The target is YutD, from the Terrabacteria group.

Target sequence: MNLTLDNNEYSLIKNNRDGFDEKTIVEKYTDYYEPFDYIFGDWAYGKLRLKGFYDSNNKSVTIINDIKYIDKYIEENCAYGCRYFLLKKVKKGKDKND

Starting antibody Fv, with heavy (HC) and light (LC) variable domains each numbered sequentially: VH: EVQLVESGGGLVQPGGSLRLSCAASGFTFSDYEMHWVRQAPGKGLEWVARIDPYDGDTNYADSVKGRFTISADTSKNTAYLQMNSLRAEDTAVYYCARDKNTVLLTYFDYWGQGTLVTVSS VL: DIQMTQSPSSLSASVGDRVTITCRASQDIIFGVAWYQQKPGKAPKLLIYSADSLQSGVPSRFSGSGSGTDFTLTISSLQPEDFATYYCQQGLFTPYTFGQGTKVEIK

Co-folded model of the target and the binder:
């Protein structure tokens, strides 16, 4: 499933407990999230929270935004059984063989 | 010490039913998702189903959807697989497996010994 | 569905050898691979998760590497107890899928 946000296309990679809600994501999205390779979202008290992550080889990556450590982020910030989703930015030429 | 013990396997005719059990101990059962994974004789591993015992949420492989039902009883620390309308291709060793609970990803950190289901005339 | 292709299907090696098993995913799974060891008549045992994280209680001679679509399990110095079949598994997308297995024979 793909979603377009401000001229960027995202693929829905994970959707835990129906955490993905397109209308709410469109409302919460800002250009702050544009640089990231991934957008993670979870729900607390009925409110959607968004967090950007980078691929581990991205020049902007740090320990707090590296996709490699997303599970640690989730363990520390989300209650067991929380609703969440993960979007991955679709990159032109991603499927090209080289 | 984490333990998973499957039971309920056996010989059944095509179209028949069986219920498998997975008794769990050594961990807080409601904190972990449980899965069934099967292995046909001489073949590789195939994921079958999952359940979150906390709220009963489930998912199934397409090959068993509509025929198999996974469930859990937290008061007994036990997961179940109700298998209906069994077919010859369901013949396999059935393992229950505990989800490691890495949230993005699914891996199985503890497995039971397996229980054999044979579907044959 | 994501196909996981292991190579080789089988190998023979001597005690002390370095053994390398590869796994290729049919699409990008980031780091979403686990490796399992299975001995005849036994359940699989988790060795490596998230591509390179060693499961508790697993000897340090086992290691994993890779990202994206290409992943490797390495046994740095093969021991007699490492005779087994090894499976990779992707855990990112349902249905979760396993490679076809690599049988490691000692000697």
């Amino acid at each position: 499933m793909n979603l377009t946000l401000d001229n960027n296309e995202y693929s829905l990679i994970k959707n835990n407990r129906d955490g993905f809600d397109e209308k709410t994501i469109v409302e919460k999205y800002t250009d702050y999230y544009e640089p990231f390779d991934y957008i993670f979202g979870d729900w607390a008290y009925g409110k959607l929270r968004l967090k950007g992550f980078y691929d581990s080889n991205n020049k902007s990556v740090t320990i707090i935004n590296d996709i490699k450590y997303i599970d640690k982020y989730i363990e520390e910030n989300c209650a067991y059984g929380c609703r969440y989703f993960l979007l991955k930015k679709v990159k032109k030429g991603k499927d090209k063989n080289d | 010490e984490v333990q998973l013990v499957e039971s309920g396997g056996g010989l059944v005719q095509p179209g028949g039913s069986l219920r498998l059990s997975c008794a769990a101990s050594g961990f807080t059962f409601s904190d972990y998702e449980m899965h069934w994974v099967r292995q046909a004789p001489g073949k590789g591993l195939e994921w079958v189903a999952r359940i979150d015992p906390y709220d009963g949420d489930t998912n199934y492989a397409d090959s068993v959807k509509g025929r198999f039902t996974i469930s859990a009883d937290t008061s007994k620390n036990t997961a179940y697989l109700q298998m209906n309308s069994l077919r010859a291709e369901d013949t396999a060793v059935y393992y229950c497996a505990r989800d490691k609970n890495t949230v993005l990803l699914t891996y199985f950190d503890y497995w039971g010994q397996g229980t054999l289901v044979t579907v044959s005339s | 569905d994501i196909q996981m292709t292991q190579s080789p299907s089988s190998l023979s090696a001597s005690v002390g050898d370095r053994v390398t098993i590869t796994c290729r995913a049919s699409q990008d799974i980031i780091f979403g691979v686990a490796w399992y060891q299975q001995k005849p008549g036994k359940a699989p045992k988790l060795l490596i998760y998230s591509a390179d994280s060693l499961q508790s209680g697993v000897p340090s001679r086992f290691s994993g590497s890779g990202s994206g679509t290409d992943f490797t399990l390495t046994i740095s110095s093969l021991q007699p107890e490492d005779f087994a079949t090894y499976y990779c598994q992707q855990g990112l997308f349902t249905p979760y899928t396993f490679g076809q297995g690599t049988k490691v024979e000692i000697k």

All structures and effects described here come from computational predictions assessed at the binding interface, not from measurements.

## Variant 1: HC L104F + LC F93N

HC L104, in CDR-H3, touches target L86 and makes backbone hydrogen bonds to target K14 and D71. LC F93, in CDR-L3, rests on target I13. The predicted affinity conferred by the pair far exceeds that of the starting design, so this variant becomes the template for further substitutions.

The pose shifts. HC F104 loses the D71 bond but spreads across target K14, I70, D71, I74, Y84 and L86, while LC N93 only grazes the surface. HC D57 gains a salt bridge to target R17. The ring probably fills a largely hydrophobic site between helix and strands, though neither substitution is tested alone.

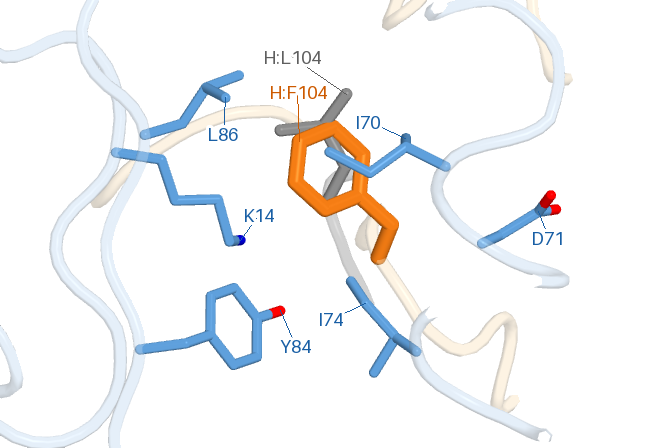
HC L104F among target K14, I70, D71, I74, Y84 and L86, with the old side chain gray, the new one orange and target residues blue. The close-ups each come from a single predicted structure, whose polar contacts are dashed; the text goes by what most predictions agree on, which may be fewer bonds.

## Variant 2: HC E33F + LC L92V

HC E33, in CDR-H1, brushes target R17. LC L92 lies against target I13 and K14, bonding to K14 through its backbone. Under this variant, interaction with the target is predicted to be essentially unaffected, and the template stays.

HC F33 merely skims target Y80. LC V92 retains the I13 contact and the backbone bond, which may explain why a shorter side chain is tolerated.

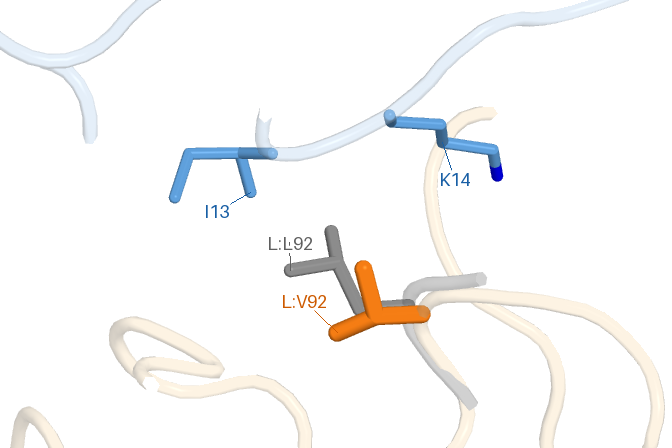
LC L92V beside target I13 and K14.

## Variant 3: HC D52W + LC F31G

HC D52, in CDR-H2, forms a salt bridge with target R17 and a hydrogen bond with Y80. LC F31, in CDR-L1, leans on target K68. With these substitutions introduced, predicted affinity falls, and neither is kept.

HC W52 trades its polar bonds for contact with Y80, and LC G31 has no lasting contact. Added bulk beside Y80 and a missing ring over K68 are both plausible costs.

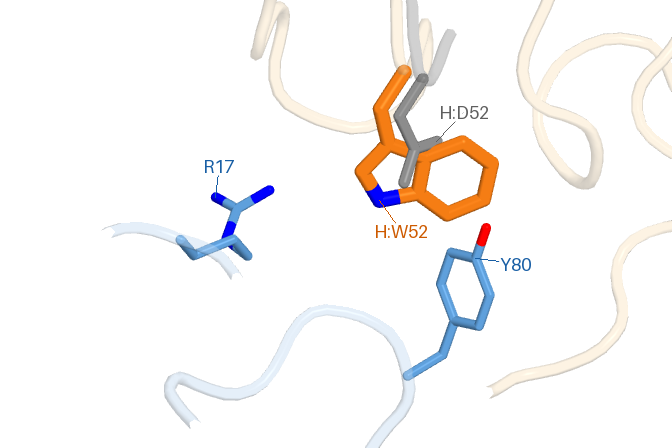
HC D52W with target R17 and Y80.

## Variant 4: HC V103I + HC F104Y + LC D52K

HC V103 lies along target helix residues D71, I74 and E75, and HC F104 occupies the adjoining hydrophobic site. LC D52, in CDR-L2, has no stable contact in the template. In this variant, modelled recognition of the target is far poorer, and the template is retained.

No reliable pose emerges, so contacts cannot explain the result. Tyrosine may bring a hydroxyl into nonpolar surroundings, and the lysine could repel target K68, which LC D52 pairs with in the starting design.

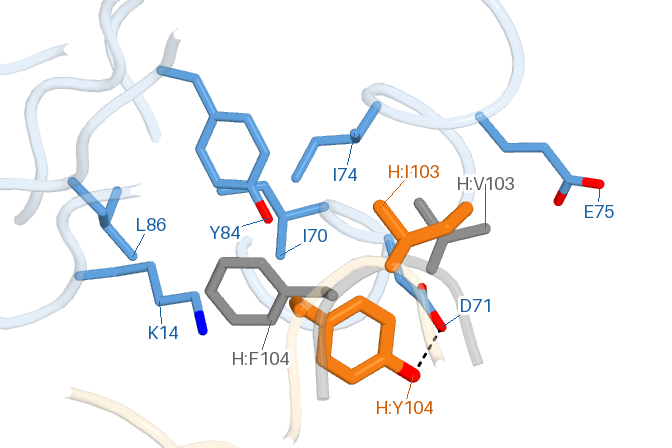
HC F104Y and HC V103I with target K14, I70, D71, I74, E75, Y84 and L86.

## Variant 5: HC D52Y + LC N93W

HC D52 bonds to target R17 and Y80, while LC N93 lightly touches target I13, K14 and N15. The binder bearing both substitutions is predicted to engage the target far less tightly than the template does, and is dropped.

HC Y52 contacts Y80 without the polar bonds, and LC W93 settles against I13 and K14. LC D28 loses a hydrogen bond to target Y38. Large aromatics may suit these positions poorly even when they find surface to cover.

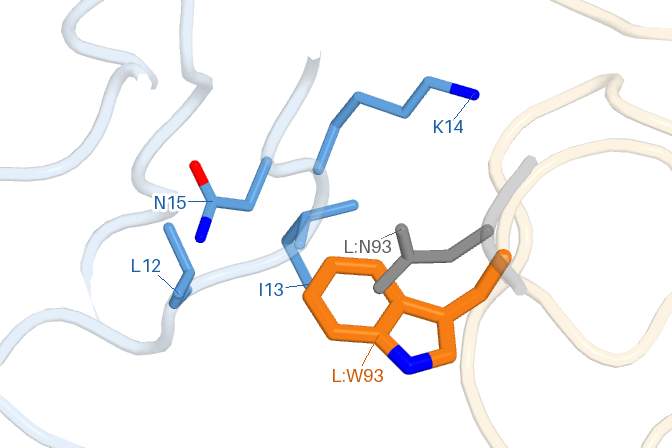
LC N93W next to target L12, I13, K14 and N15.

## Variant 6: LC F31Q + LC N93F

LC F31 covers target K68, and LC N93 sits loosely by target I13, K14 and N15. The predicted affinity conferred by this pair trails that of the template by a wide margin, so the template stands.

The pose is too uncertain to supply contacts. Restoring phenylalanine at LC 93 hints that variant 1 owes something to its removal, but losing the ring at LC 31 could equally be responsible.

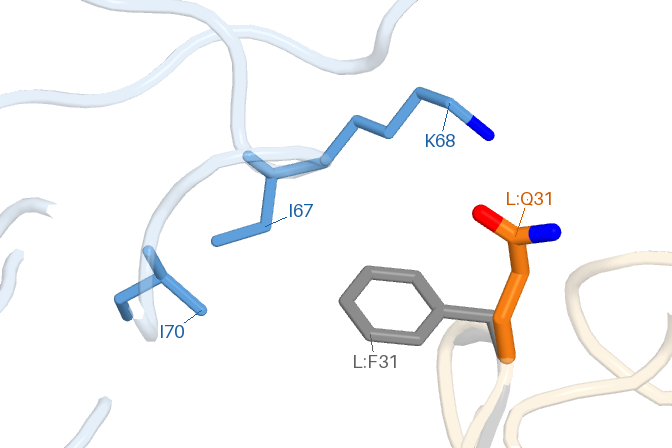
LC F31Q, overlaid on the template's pose, with target I67, K68 and I70.

## Variant 7: HC V103K + HC L105Y

HC V103 touches target D71, I74 and E75, whereas HC L105, also in CDR-H3, makes no persistent contact. Under this variant, interaction with the target is predicted to be favoured, and it becomes the new template.

HC K103 lies against I74 and E75 and makes backbone hydrogen bonds to target D71 and Y84. HC Y105 just reaches target K14 and D71, and LC N93 now bonds to the backbone of target I13. Lysine plausibly suits this acidic helix, offering a nonpolar stem and a positive tip, although no salt bridge appears and the tyrosine may contribute.

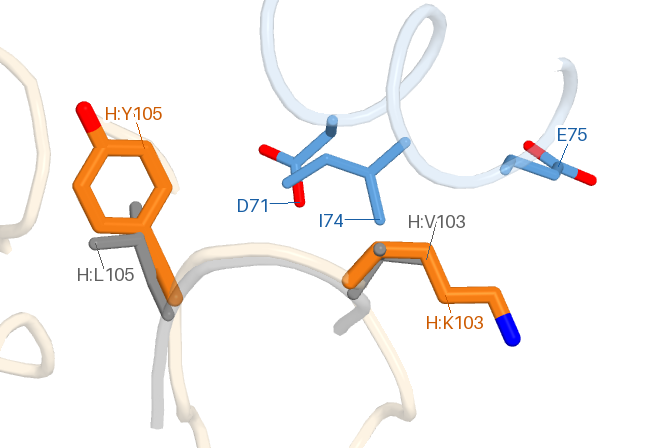
HC V103K and HC L105Y beside target D71, I74 and E75.

## Variant 8: HC F104L + LC N93D

HC F104 fills the hydrophobic site, and LC N93 touches target K14 while bonding to the I13 backbone. With this pair introduced, computed affinity falls, and the template is unchanged.

HC L104 keeps its backbone bonds but no longer rests on target D71 or Y84. LC D93 loses the I13 bond, perhaps because a carboxylate cannot donate a hydrogen bond as an amide can. Either loss could matter.

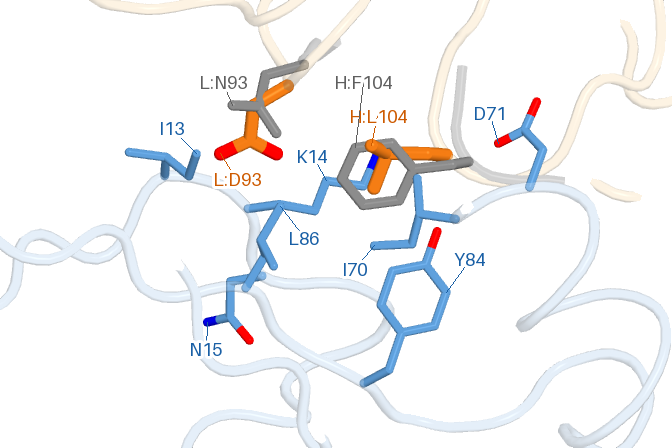
HC F104L and LC N93D with target I13, K14, N15, I70, D71, Y84 and L86.

## Variant 9: HC F104Y + LC F31W

HC F104 nestles among target I70, I74, Y84 and L86, and LC F31 lies on target K68. In this variant, predicted recognition of the target is much poorer, and both substitutions are discarded.

The model finds no dependable pose. Both changes preserve aromatic character, which suggests that at least one site is sensitive to exact size or polarity.

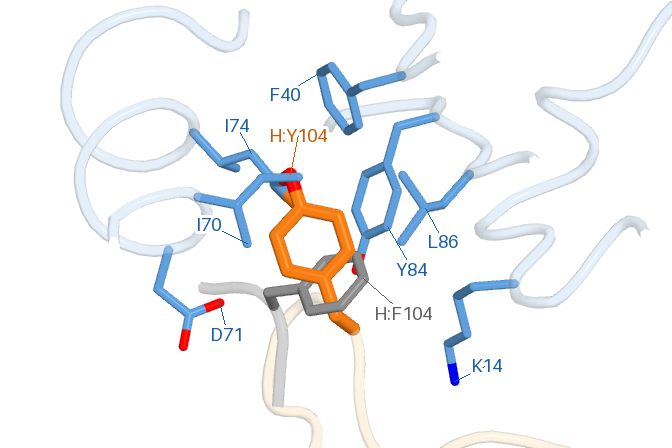
HC F104Y surrounded by target K14, F40, I70, D71, I74, Y84 and L86.

## Variant 10: HC S30A + HC F104Y + LC F31D

HC S30, in CDR-H1, has no regular target contact. HC F104 spans the site from target I70 to L86, and LC F31 meets target K68. This binder is expected to engage the target much less tightly than the template, which is kept.

HC A30 remains uninvolved, LC D31 forms a salt bridge with K68, and HC Y104 keeps the ring's contacts except L86. This modest change explains little, but the recurring pattern with tyrosine suggests that burying its hydroxyl is costly. That substitution is never isolated, however.

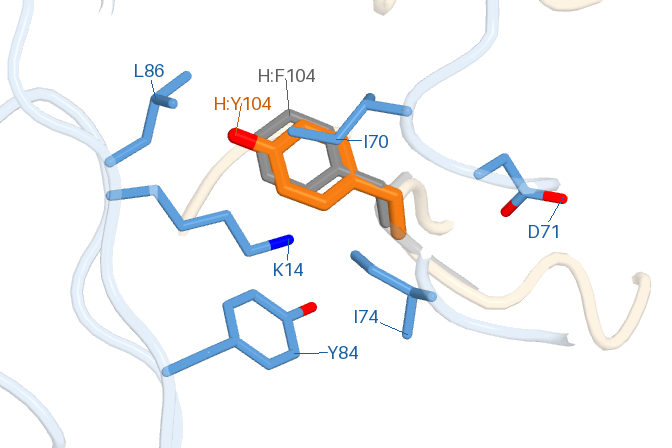
HC F104Y with target K14, I70, D71, I74, Y84 and L86.

## Variant 11: HC R50M + HC Y105N

HC R50, in CDR-H2, holds a positive charge near the similarly charged target R17. HC Y105 grazes target K14 and D71. The modelled affinity conferred by these substitutions falls far short of the template's, and they are not adopted.

HC M50 removes the charge conflict and makes no steady contact, while HC N105 only brushes K14. HC K103 and F104 both lose their backbone bonds to D71. One of the replaced residues may therefore support the conformation of CDR-H3.

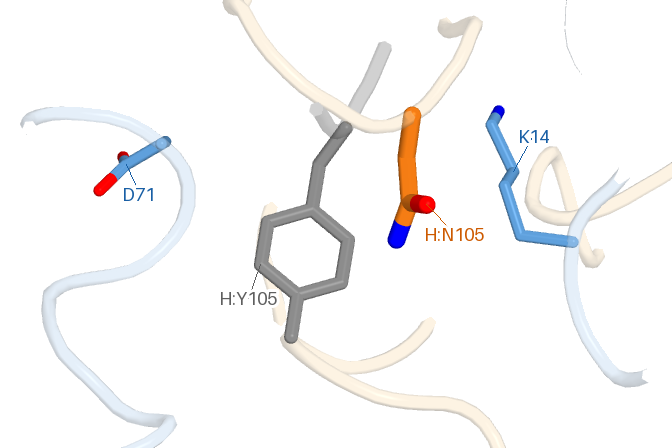
HC Y105N near target K14 and D71.

## Variant 12: HC D52P + HC K103E + HC F104W

HC D52 bonds to target R17 and Y80, HC K103 lies on target I74 and E75, and HC F104 fills the neighbouring site. Under this variant, interaction is predicted to be strongly disfavoured, so the template remains.

The pose moves and HC P52 loses contact. HC E103 keeps only its backbone bond to target Y84, while HC W104 touches the same residues as phenylalanine but loses its D71 bond. Glutamate is probably repelled by the acidic helix, though proline's rigidity and tryptophan's bulk may also count.

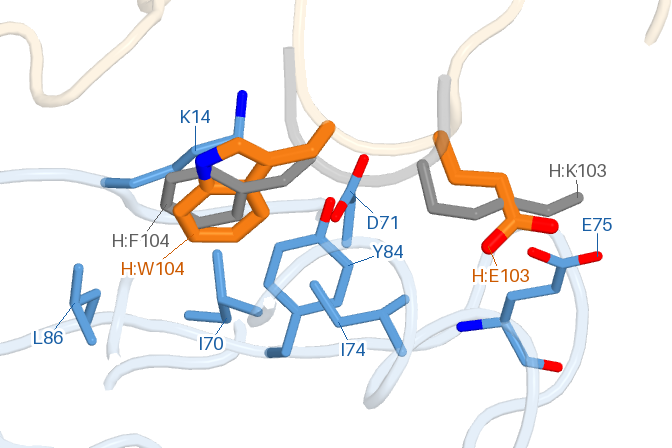
HC F104W and HC K103E with target K14, I70, D71, I74, E75, Y84 and L86.

## Variant 13: HC D52S + HC D57A + LC V33L

HC D52 and D57, both in CDR-H2, form salt bridges with target R17, and HC D52 also bonds to Y80. LC V33, in CDR-L1, makes no steady contact. With all three substitutions introduced, predicted affinity rises, and this variant takes over as the template.

HC S52 scarcely touches R17, and neither HC A57 nor LC L33 holds a contact. However, HC Y54 now reaches target G81, LC F31 reaches target S56, and HC R50 no longer sits close to R17. Small residues may let CDR-H2 settle better while HC D55 still pairs with R17. The individual contributions are unresolved, but the lost salt bridges appear dispensable.

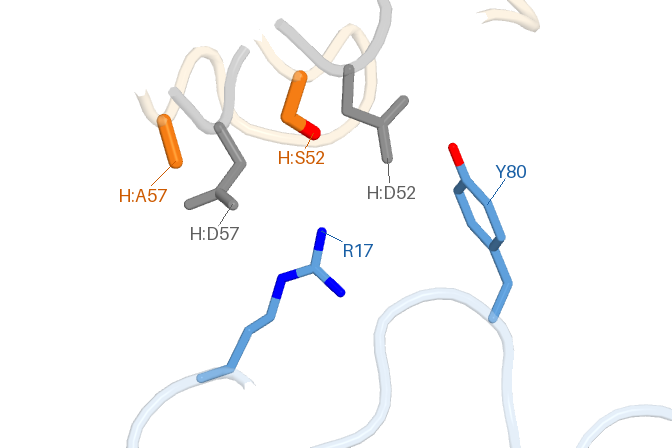
HC D52S and HC D57A beside target R17 and Y80.

## Variant 14: LC D28E + LC I30G

In CDR-L1, LC D28 forms a salt bridge with target K88 and a hydrogen bond with Y38, while LC I30 contacts target I13 and I67. In this variant, computed recognition of the target is far poorer, and the template stays.

LC E28 still touches K88 but makes neither bond, and LC G30 loses both hydrophobic partners. The longer acid probably misplaces its charge, while glycine leaves a nonpolar patch uncovered.

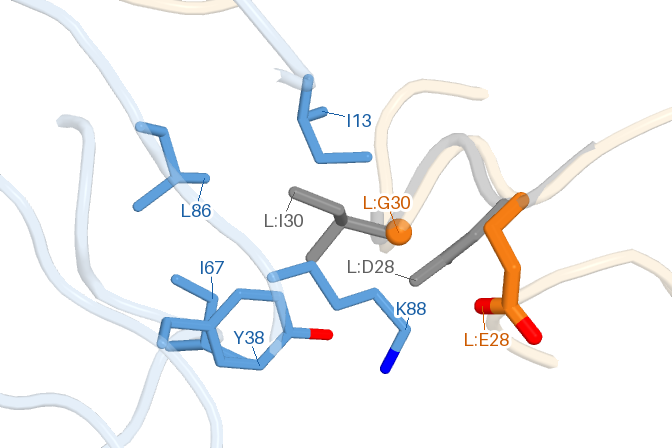
LC D28E and LC I30G with target I13, Y38, I67, L86 and K88.

## Variant 15: HC Y54D + HC F104L

HC Y54, in CDR-H2, lies across target loop residues R17, Y80 and G81, and HC F104 occupies the hydrophobic site. The binder bearing this pair is predicted to engage the target less tightly than the template does, and is set aside.

HC D54 gains a salt bridge to R17 and a hydrogen bond to Y80, while HC L104 loses side-chain contact with target I70, D71 and L86. The new polar bonds apparently cannot make up for the surface that the rings covered.

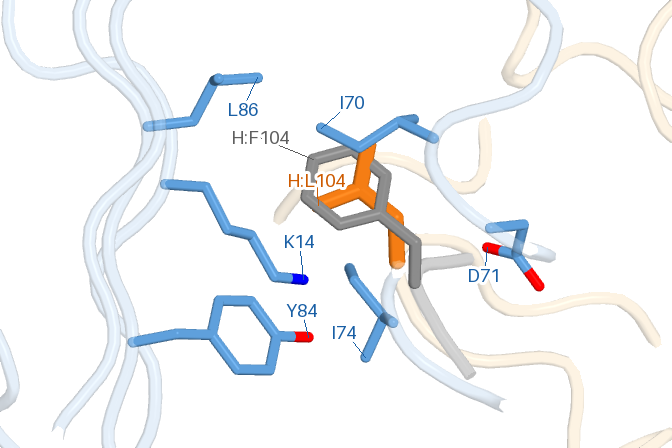
HC F104L among target K14, I70, D71, I74, Y84 and L86.

## Variant 16: HC P53Y + HC Y54P + LC F31E

HC P53 skims target Y80, HC Y54 covers target R17, Y80 and G81, and LC F31 rests on target S56 and K68. The predicted affinity conferred by these substitutions trails that of the template, which is retained.

HC Y53 finds no stable partner, HC P54 touches only Y80, and LC E31 touches K68 without a salt bridge. Reduced coverage at both sites is a likely cause, and moving the proline may also strain CDR-H2.

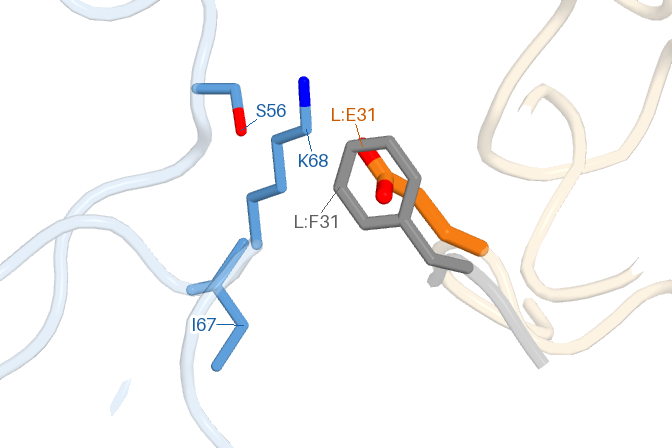
LC F31E near target S56, I67 and K68.

## Variant 17: LC I30V + LC L92W

LC I30 touches target I13 and I67, and LC L92 makes a backbone hydrogen bond to target K14. Under this variant, interaction is predicted to be heavily disfavoured, and neither substitution is carried forward.

LC V30 loses I13. LC W92 keeps the K14 bond, adds one to the I13 backbone, and presses against target I13, K14 and L86. Meanwhile HC K103 and F104 lose their backbone bonds to target D71, although HC K103 finds new partners. The tryptophan may crowd CDR-H3 near L86, outweighing its own added contacts.

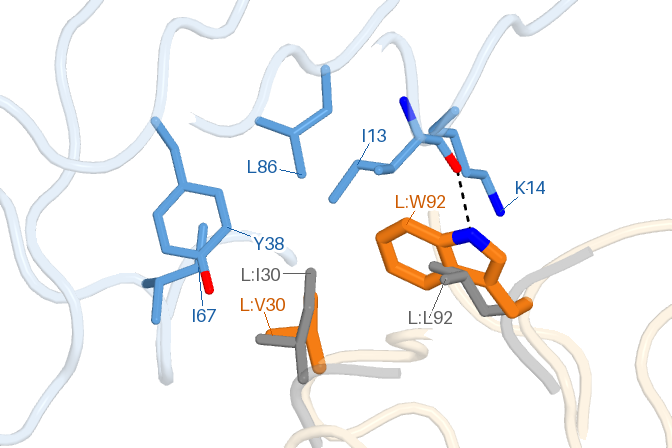
LC L92W and LC I30V with target I13, K14, Y38, I67 and L86.

## The resulting design

The best design overall is variant 13, which carries HC D52S + D57A + V103K + L104F + L105Y and LC V33L + F93N. It is predicted to bind far better than the starting design, with a confidently modelled interface.

Final sequence: VH: EVQLVESGGGLVQPGGSLRLSCAASGFTFSDYEMHWVRQAPGKGLEWVARISPYDGATNYADSVKGRFTISADTSKNTAYLQMNSLRAEDTAVYYCARDKNTKFYTYFDYWGQGTLVTVSS VL: DIQMTQSPSSLSASVGDRVTITCRASQDIIFGLAWYQQKPGKAPKLLIYSADSLQSGVPSRFSGSGSGTDFTLTISSLQPEDFATYYCQQGLNTPYTFGQGTKVEIK

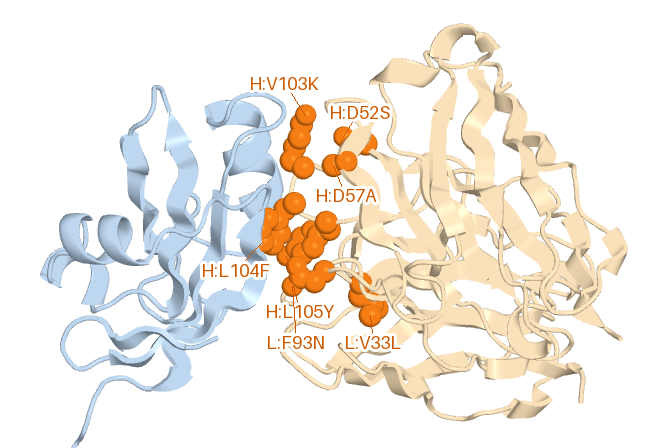
The whole final complex, with the target pale blue, the binder pale orange and side chains that differ from the start as orange spheres.

## What YutD wants from a binder

The predictions favour an interface centred on CDR-H3. Phenylalanine at HC 104 fills the site lined by target I70, I74, Y84 and L86, and lysine at HC 103 lies along the acidic helix. Their backbones bond to target K14, D71 and Y84.

Around this core, they favour tyrosine at HC 54 over target Y80 and G81, aspartate at HC 55 for target R17, and small residues at HC 52 and 57. The light chain supplies aspartates at LC 28 and 52 for target K88 and K68, isoleucine at LC 30, and phenylalanine at LC 31. Leucine or valine at LC 92 and asparagine at LC 93 suit the strand bearing target I13 and K14.

They weigh against leucine, tyrosine or tryptophan at HC 104, an acid at HC 103, aromatics at HC 52 and LC 92 or 93, and changes to CDR-L1's contacting residues. Because substitutions are always tested together, these preferences are inferences. Across the variants, the predictions favour well-fitted side chains over extra bulk or extra salt bridges.